Target, a bacterial KilA-N DNA-binding domain-containing protein: MTHPSLLNEENIFDKIYIIRNIKVMLDKDLADIYGVKPIRLREQVKRNATRFPGHFMFQLTEEEIEFMVSQNAIPSRQHLGGSAPYAFSEHGILMLANVIKSEQAISMSIKIIEVFIKIRELILSNKELLLKLERLENIMADHDGQIQKLFGLLKHLLAEKREPREPVGFKFPKPEE

Starting design, a 75-residue minibinder: MTEEERGEHMAVMVDALVLALKAETVEEFERHLAEAEREQRIIMADDPDPDETEEFIRLLRKHMEKRRAEILAEQ

Predicted starting complex, target first:
């Protein structure tokens, strides 16, 4: 029995992954957030399969599962009940609320979309900061080498917080607040 | 409708909800939310119970009302 689930943006944020270069959430986490049992969620998807094309939903491969387990995103393979989890994109998350139709699913799908907006803004803000640092470094390229070392240090510190290359299952940094 | 057409409508609906959540005026908010509501009706058109469609839209509007109130306070 899982604890009643994610009630704030921080908990939702921790359940968003990048898999195949797509921001996704997993079926078990969405079931928890939407207040339904995972088997009921999967039954609804199956009944409405034509509403979940591949860019709304896909099933993880064995390699993806092993990576997610190694990152503590999925507790273990045995806790999945022997089948690979489904991953849902932003569109699939809202379509899932459409098929479940409960007040909790609709409310939480809007909150998830709000978190996706904040993640996009965070990514853009970090890219803008890195581009500004690179521009400053280029302007000062003919200057003291100590200044260049300082910019290298600063870029390293900023990259350490945000640079996971996302093959599978990396978590986004939490938004500031 | 076809699977591709349904996907296009869902994409429009998600984009409209994003724009409504980011709106700076009530007029902008209402325009985008109305588009989301139209797309929701299209997406649910082959559901057997039209009351479920209208209940979904009522609940969607209910949860968007907090954002509408925030926009009014900022105008």
């Amino acid at each position: 029995m899982t604890h009643p689930s994610l009630l704030n943006e921080e908990n939702i944020f921790d359940k968003i992954y990048i898999i195949r270069n797509i921001k996704v959430m997993l079926d078990k986490d969405l079931a928890d957030i939407y207040g339904v049992k995972p088997i009921r969620l999967r039954e609804q998807v199956k009944r409405n399969a034509t509403r979940f094309p591949g860019h709304f939903m896909f099933q993880l491969t064995e390699e993806e599962i092993e990576f997610m387990v190694s990152q503590n995103a999925i507790p273990s393979r045995q806790h999945l009940g022997g089948s690979a989890p489904y991953a849902f994109s932003e569109h699939g998350i809202l379509m899932l609320a459409n098929v479940i139709k409960s007040e909790q699913a609709i409310s939480m799908s809007i909150k998830i979309i709000e978190v996706f907006i904040k993640i996009r803004e965070l990514i853009l803000s970090n890219k803008e900061l890195l581009l500004k640092l690179e521009r400053l470094e280029n302007i000062m390229a003919d200057h003291d080498g100590q200044i260049q070392k300082l910019f290298g240090l600063l870029k390293h510190l900023l990259a350490e917080k945000r640079e996971p290359r996302e093959p599978v299952g990396f978590k986004f940094p939490k938004p500031e607040e | 409708m076809t699977e591709e057409e349904r996907g296009e409508h869902m994409a429009v609906m998600v984009d409209a909800l994003v724009l409504a959540l980011k709106a700076e005026t009530v007029e902008e908010f209402e325009r985008h939310l109305a588009e989301a509501e139209r797309e929701q009706r299209i997406i649910m058109a082959d559901d057997p119970d039209p009351d479920e469609t209208e209940e979904f839209i009522r609940l969607l509007r209910k949860h968007m009302e907090k954002r509408r109130a925030e926009i009014l306070a900022e105008q």

The site is mostly helical. The target presents a hydrophobic strip running from F56 through L94 and M95 to I106, I110, I113 and I117, with polar H91 and N98 along it and charged R51, K101 and E103 at its margins. The binder lays helix 1 along L94 and I117, brings helix 2 up to M95 and N98, and covers I106 and I110 with helix 3. All structures and outcomes here are computed, and none has been checked at the bench. Each trial is compared with the working design, the best so far, which is initially the starting sequence.

The first trial, E3→N in helix 1, is computed to be unfavorable. The binder's glutamate rests against target P53, whereas the shorter asparagine only grazes T50 and P53. Lost reach may be the cost, although the mutation also removes a negative charge.

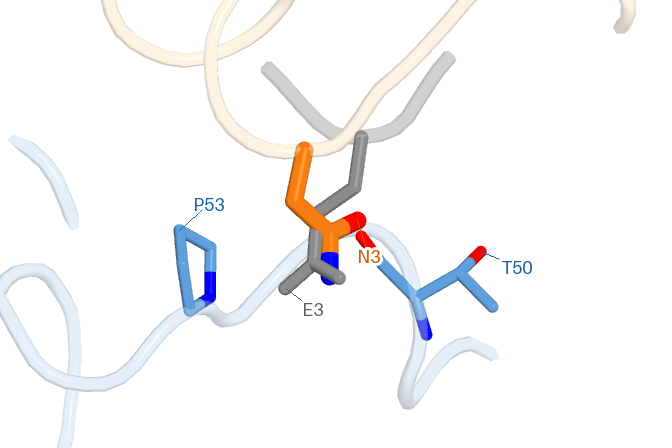
E3→N near target T50 and P53, with the old side chain in gray, the new one in orange and target residues in blue. Throughout, dashed lines are the polar contacts of just the one model drawn; the text goes by what most predictions agree on, which may be fewer bonds.

D47→S, in the loop after helix 2, is also computed to be unfavorable. The aspartate forms salt bridges with target R51 and K101, and serine keeps only a faint touch on R51. Binder M44 now leans on R51, but that apparently cannot replace a carboxylate between basic side chains.

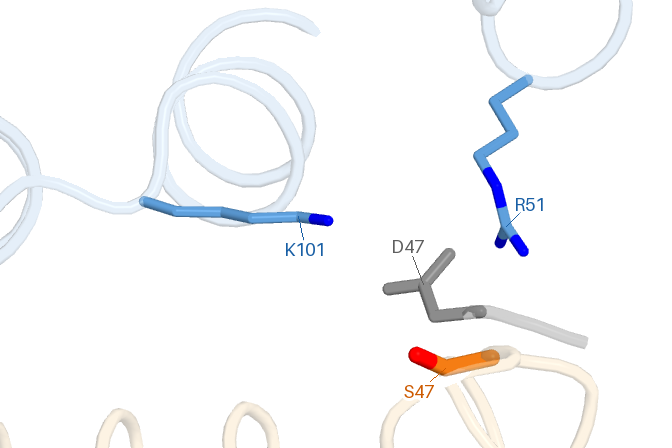
D47→S with target R51 and K101.

In helix 3, K62→R is computed to be unfavorable. The lysine pairs with target E103, and the variant has no reliable bound pose from which to read new contacts. Since the charge is conserved, the broader guanidinium group may be a poorer fit, but that is conjecture.

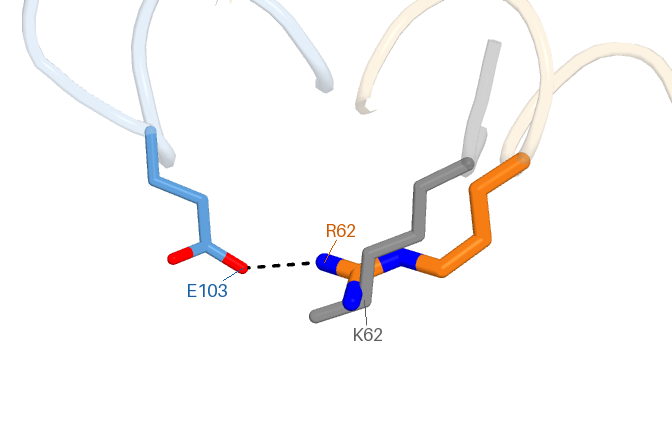
K62→R beside target E103.

Mutating the binder's own phenylalanine, F56→I, is computed to be strongly unfavorable. The ring lies against target N98 and I106, and with isoleucine the complex becomes uncertain. A β-branched side chain may sit awkwardly there, giving up the ring's packing with nothing to compensate.

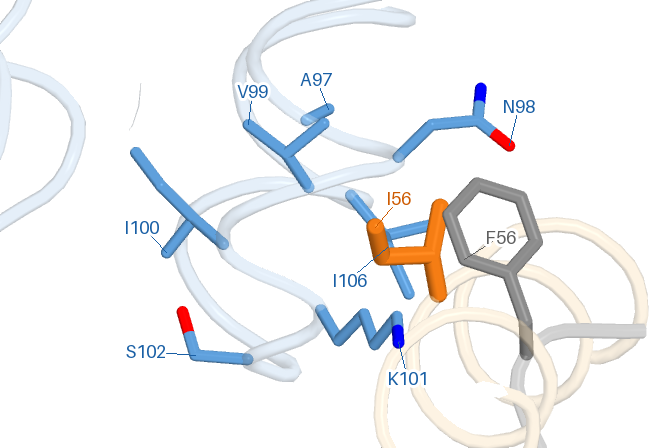
Binder F56→I laid onto the working design's pose, with target A97 through S102 and I106.

The pair E52→K + L59→N is computed to be unfavorable. Binder E52 makes a salt bridge to target K101, while L59 covers target E103 and I106. The variant cannot be placed with confidence. Facing a lysine with another lysine and making a hydrophobic contact polar are both plausible costs, which this trial does not separate.

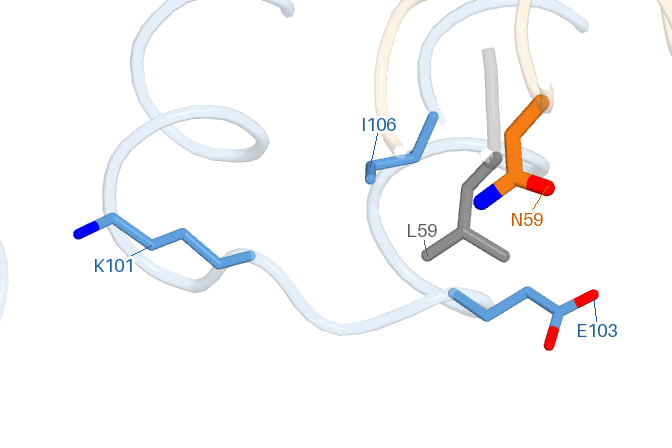
The L59→N mutation of the pair, with target K101, E103 and I106.

E35→K + Q40→F, both in helix 2, is computed to be strongly unfavorable. Binder E35 has no consistent contact with the target, while Q40 hydrogen-bonds to target N98. Phenylalanine cannot make that bond and needs more room, but with the variant's pose in doubt and a charge reversed alongside, neither mutation can be singled out.

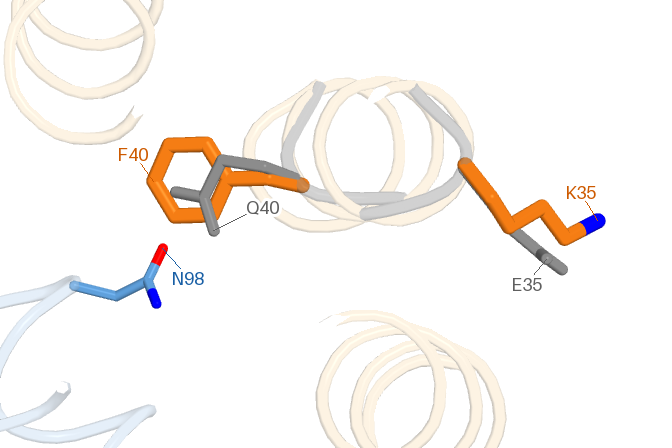
E35→K + Q40→F laid onto the working design's pose, with target N98.

A11→R + Q40→S is likewise computed to be strongly unfavorable. Binder A11 just brushes target H91, so arginine would bring a long, charged chain toward a largely nonpolar patch, and serine may be too short to keep Q40's bond to target N98. Either could matter, and no dependable pose is available to decide.

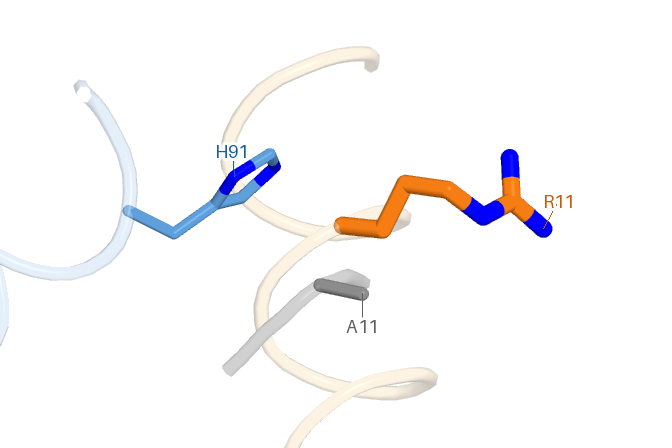
The A11→R mutation of the pair, beside target H91.

L17→M in helix 1 is computed to be about neutral. The leucine only skims target L94 and I113, and methionine settles against both. Elsewhere, binder H63 gains a hydrogen bond to target E103, while binder K66 comes close to the like-charged target K111. These effects may cancel, and the working design keeps its leucine.

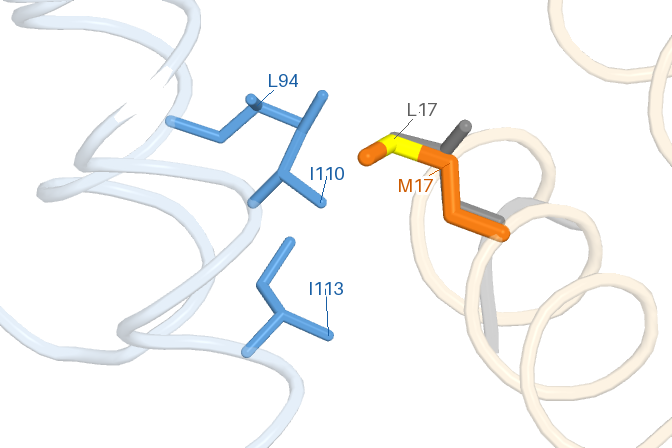
L17→M with target L94, I110 and I113.

A turn further along, L21→V is computed to be unfavorable. Leucine reaches target E114 and I117, but valine reaches only I117. Helix 3 also changes its contacts: binder K62 loses its salt bridge to target E103, binder E55 approaches that same acid, and binder H63 leaves target S107 and hydrogen-bonds to E114. The longer side chain may help set how the whole binder sits.

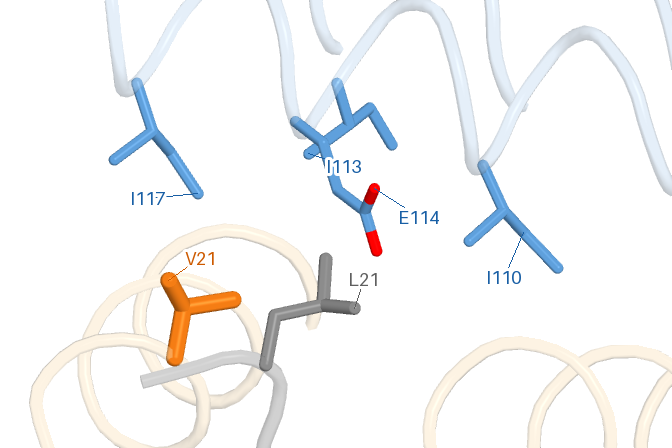
L21→V with target I110, I113, E114 and I117.

H63→I is computed to make little difference. The histidine lies on target S107 and I110; isoleucine keeps those and adds I106, while binder M44 comes to rest on target R51. The position seems to tolerate either side chain, with no evident reward for extra hydrophobic contact, so H63 stays.

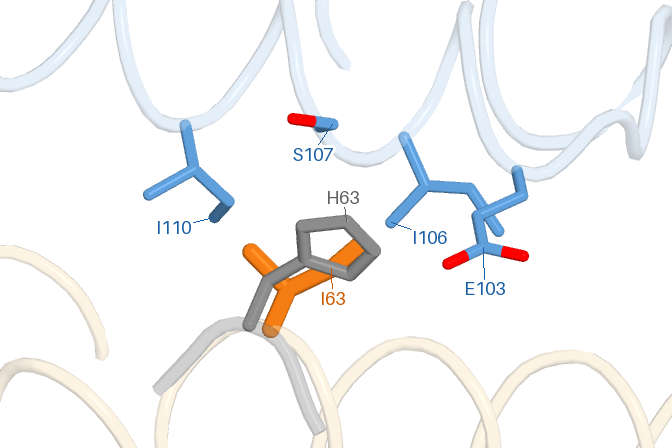
H63→I with target E103, I106, S107 and I110.

Together, R6→K + M10→Y are computed to be strongly unfavorable. Binder R6 lies against target M95 and R51, despite sharing the latter's charge, and M10 nestles among target F56, H91, L94 and M95. The variant has no trustworthy pose. A rigid tyrosine with a polar tip probably fits poorly where flexible methionine does, though losing the arginine's packing may contribute.

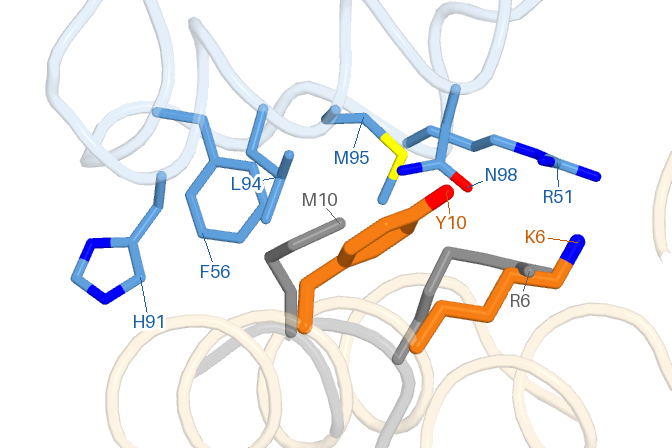
R6→K + M10→Y laid onto the working design's pose, with target R51, F56, H91, L94, M95 and N98.

I43→F in helix 2 is computed to be unfavorable. The isoleucine sits against target M95, and the placement becomes uncertain with phenylalanine. A reasonable inference is that the space suits a compact aliphatic group better than a ring.

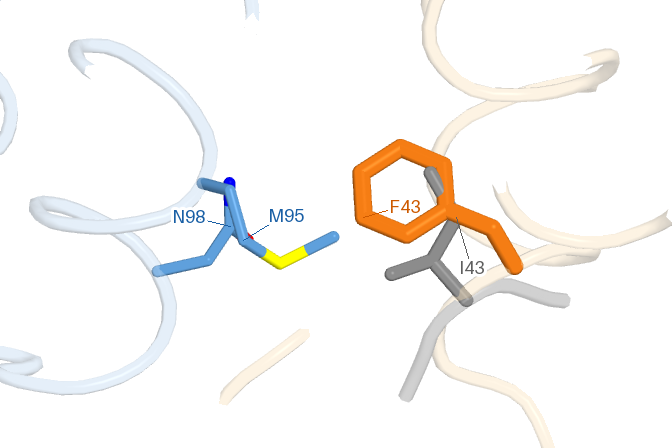
I43→F with target M95 and N98.

Back in helix 1, L17→F is computed to be unfavorable. Where leucine lightly touches target L94 and I113, the larger ring merely grazes L94. Binder E3 also loses its packing on target P53, and binder Q40 its hydrogen bond to target N98. Since methionine is tolerated here, the ring's stiffness and width may be shifting the binder.

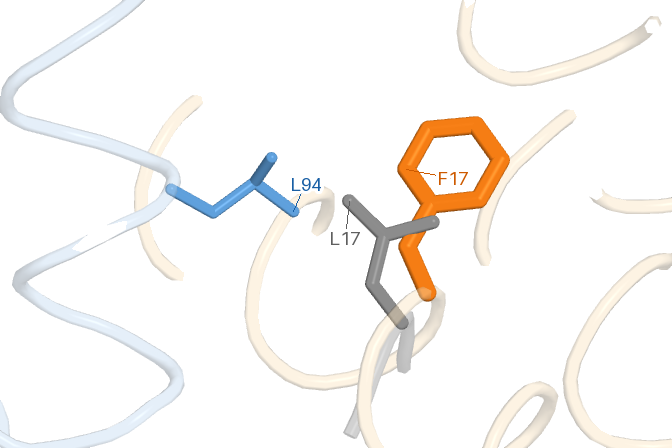
L17→F beside target L94, with the old binder laid onto the new pose.

F56→I + L59→H is computed to be unfavorable. The original binder residues together cover target N98, E103 and I106, and the new contacts cannot be assigned reliably. Poorer cover for I106 is a possible cause. The penalty is milder than for F56→I alone, which the contacts do not explain.

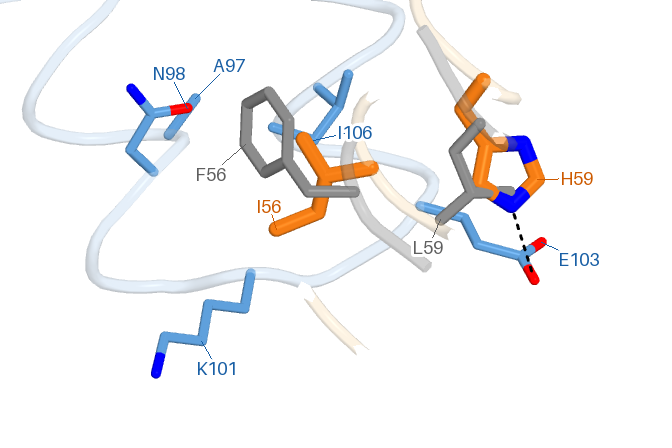
Binder F56→I + L59→H with target A97, N98, K101, E103 and I106.

M44→N + F56→S is computed to be favorable, and both mutations enter the working design. Binder M44 only brushes target N98 and K101, whereas asparagine hydrogen-bonds to R51 and N98. Serine gives up the ring's packing on target N98 and I106, barely reaching K101 and I106. Elsewhere, binder L21 picks up target I110, H63 hydrogen-bonds to target E103, and E52 loses its salt bridge to target K101. The asparagine's bonds may outweigh the lost ring, or the small serine may make room for them; neither mutation is tested alone, so the credit belongs to the pair.

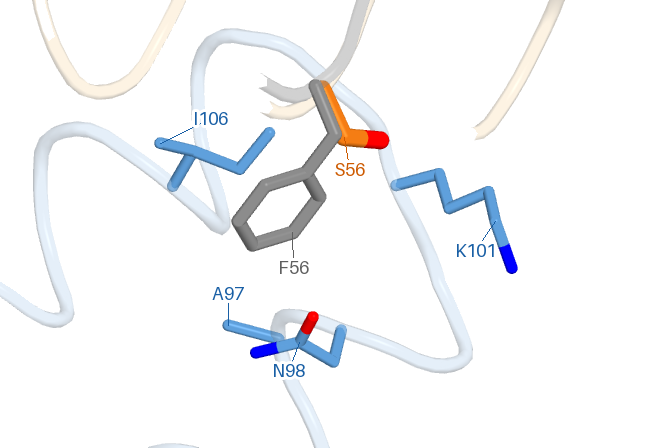
The binder's F56→S mutation, with target A97, N98, K101 and I106.

On that background, A11→I is computed to be strongly favorable and is carried forward. Alanine scarcely reaches target H91, while isoleucine packs against both H91 and target F56, although binder L21 lets go of target I110. The likely gain is a gap filled by a nonpolar side chain against these rings. Arginine, tried here earlier with Q40→S, also adds bulk, so the kind of bulk may matter, though its partner mutation clouds the comparison.

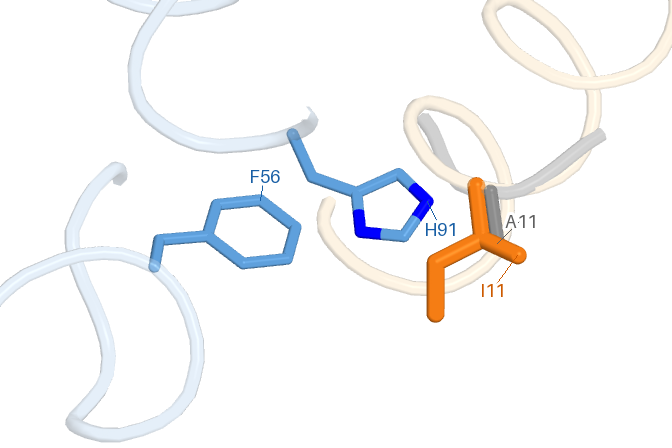
A11→I with target F56 and H91.

The best design of the series carries A11→I + M44→N + F56→S. It is computed to be far more favorable than the start, and its interface is predicted with confidence.

Final design: MTEEERGEHMIVMVDALVLALKAETVEEFERHLAEAEREQRIINADDPDPDETEESIRLLRKHMEKRRAEILAEQ

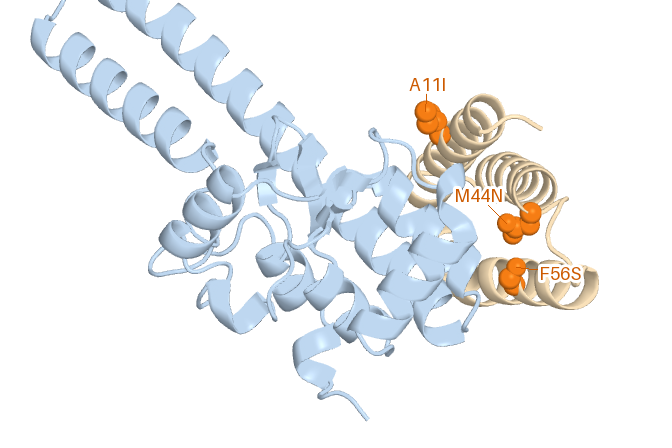
The final complex, with the target in pale blue, the binder in pale orange and the side chains of A11→I, M44→N and F56→S as orange spheres.

Against this target, the predictions favor an aliphatic face on helix 1. Binder M10, I11, M13 and V14 cover the patch around target F56, H91, L94 and M95, while V18 and L21 extend the contact to target I117. Position 11 does much better with isoleucine than alanine, position 21 prefers leucine to valine, and position 17 accepts leucine or methionine. On the other helices, binder I43 meets target M95, and L59, L60 and M64 cover target I106 and I110, with either histidine or isoleucine tolerated at position 63.

Around that core, the predictions favor matched polar partners: binder D47 between target R51 and K101, K62 opposite target E103, glutamate at binder position 3, and N44 bonding to target R51 and N98 in combination with serine at binder position 56. They disfavor aromatic rings at binder positions 17 and 43, isoleucine at 56, arginine at 62 and serine at 47. Rings at 10 and 40, arginine at 11, lysine at 52 and polar residues at 59 also look best avoided, though the evidence for those comes only from paired mutations.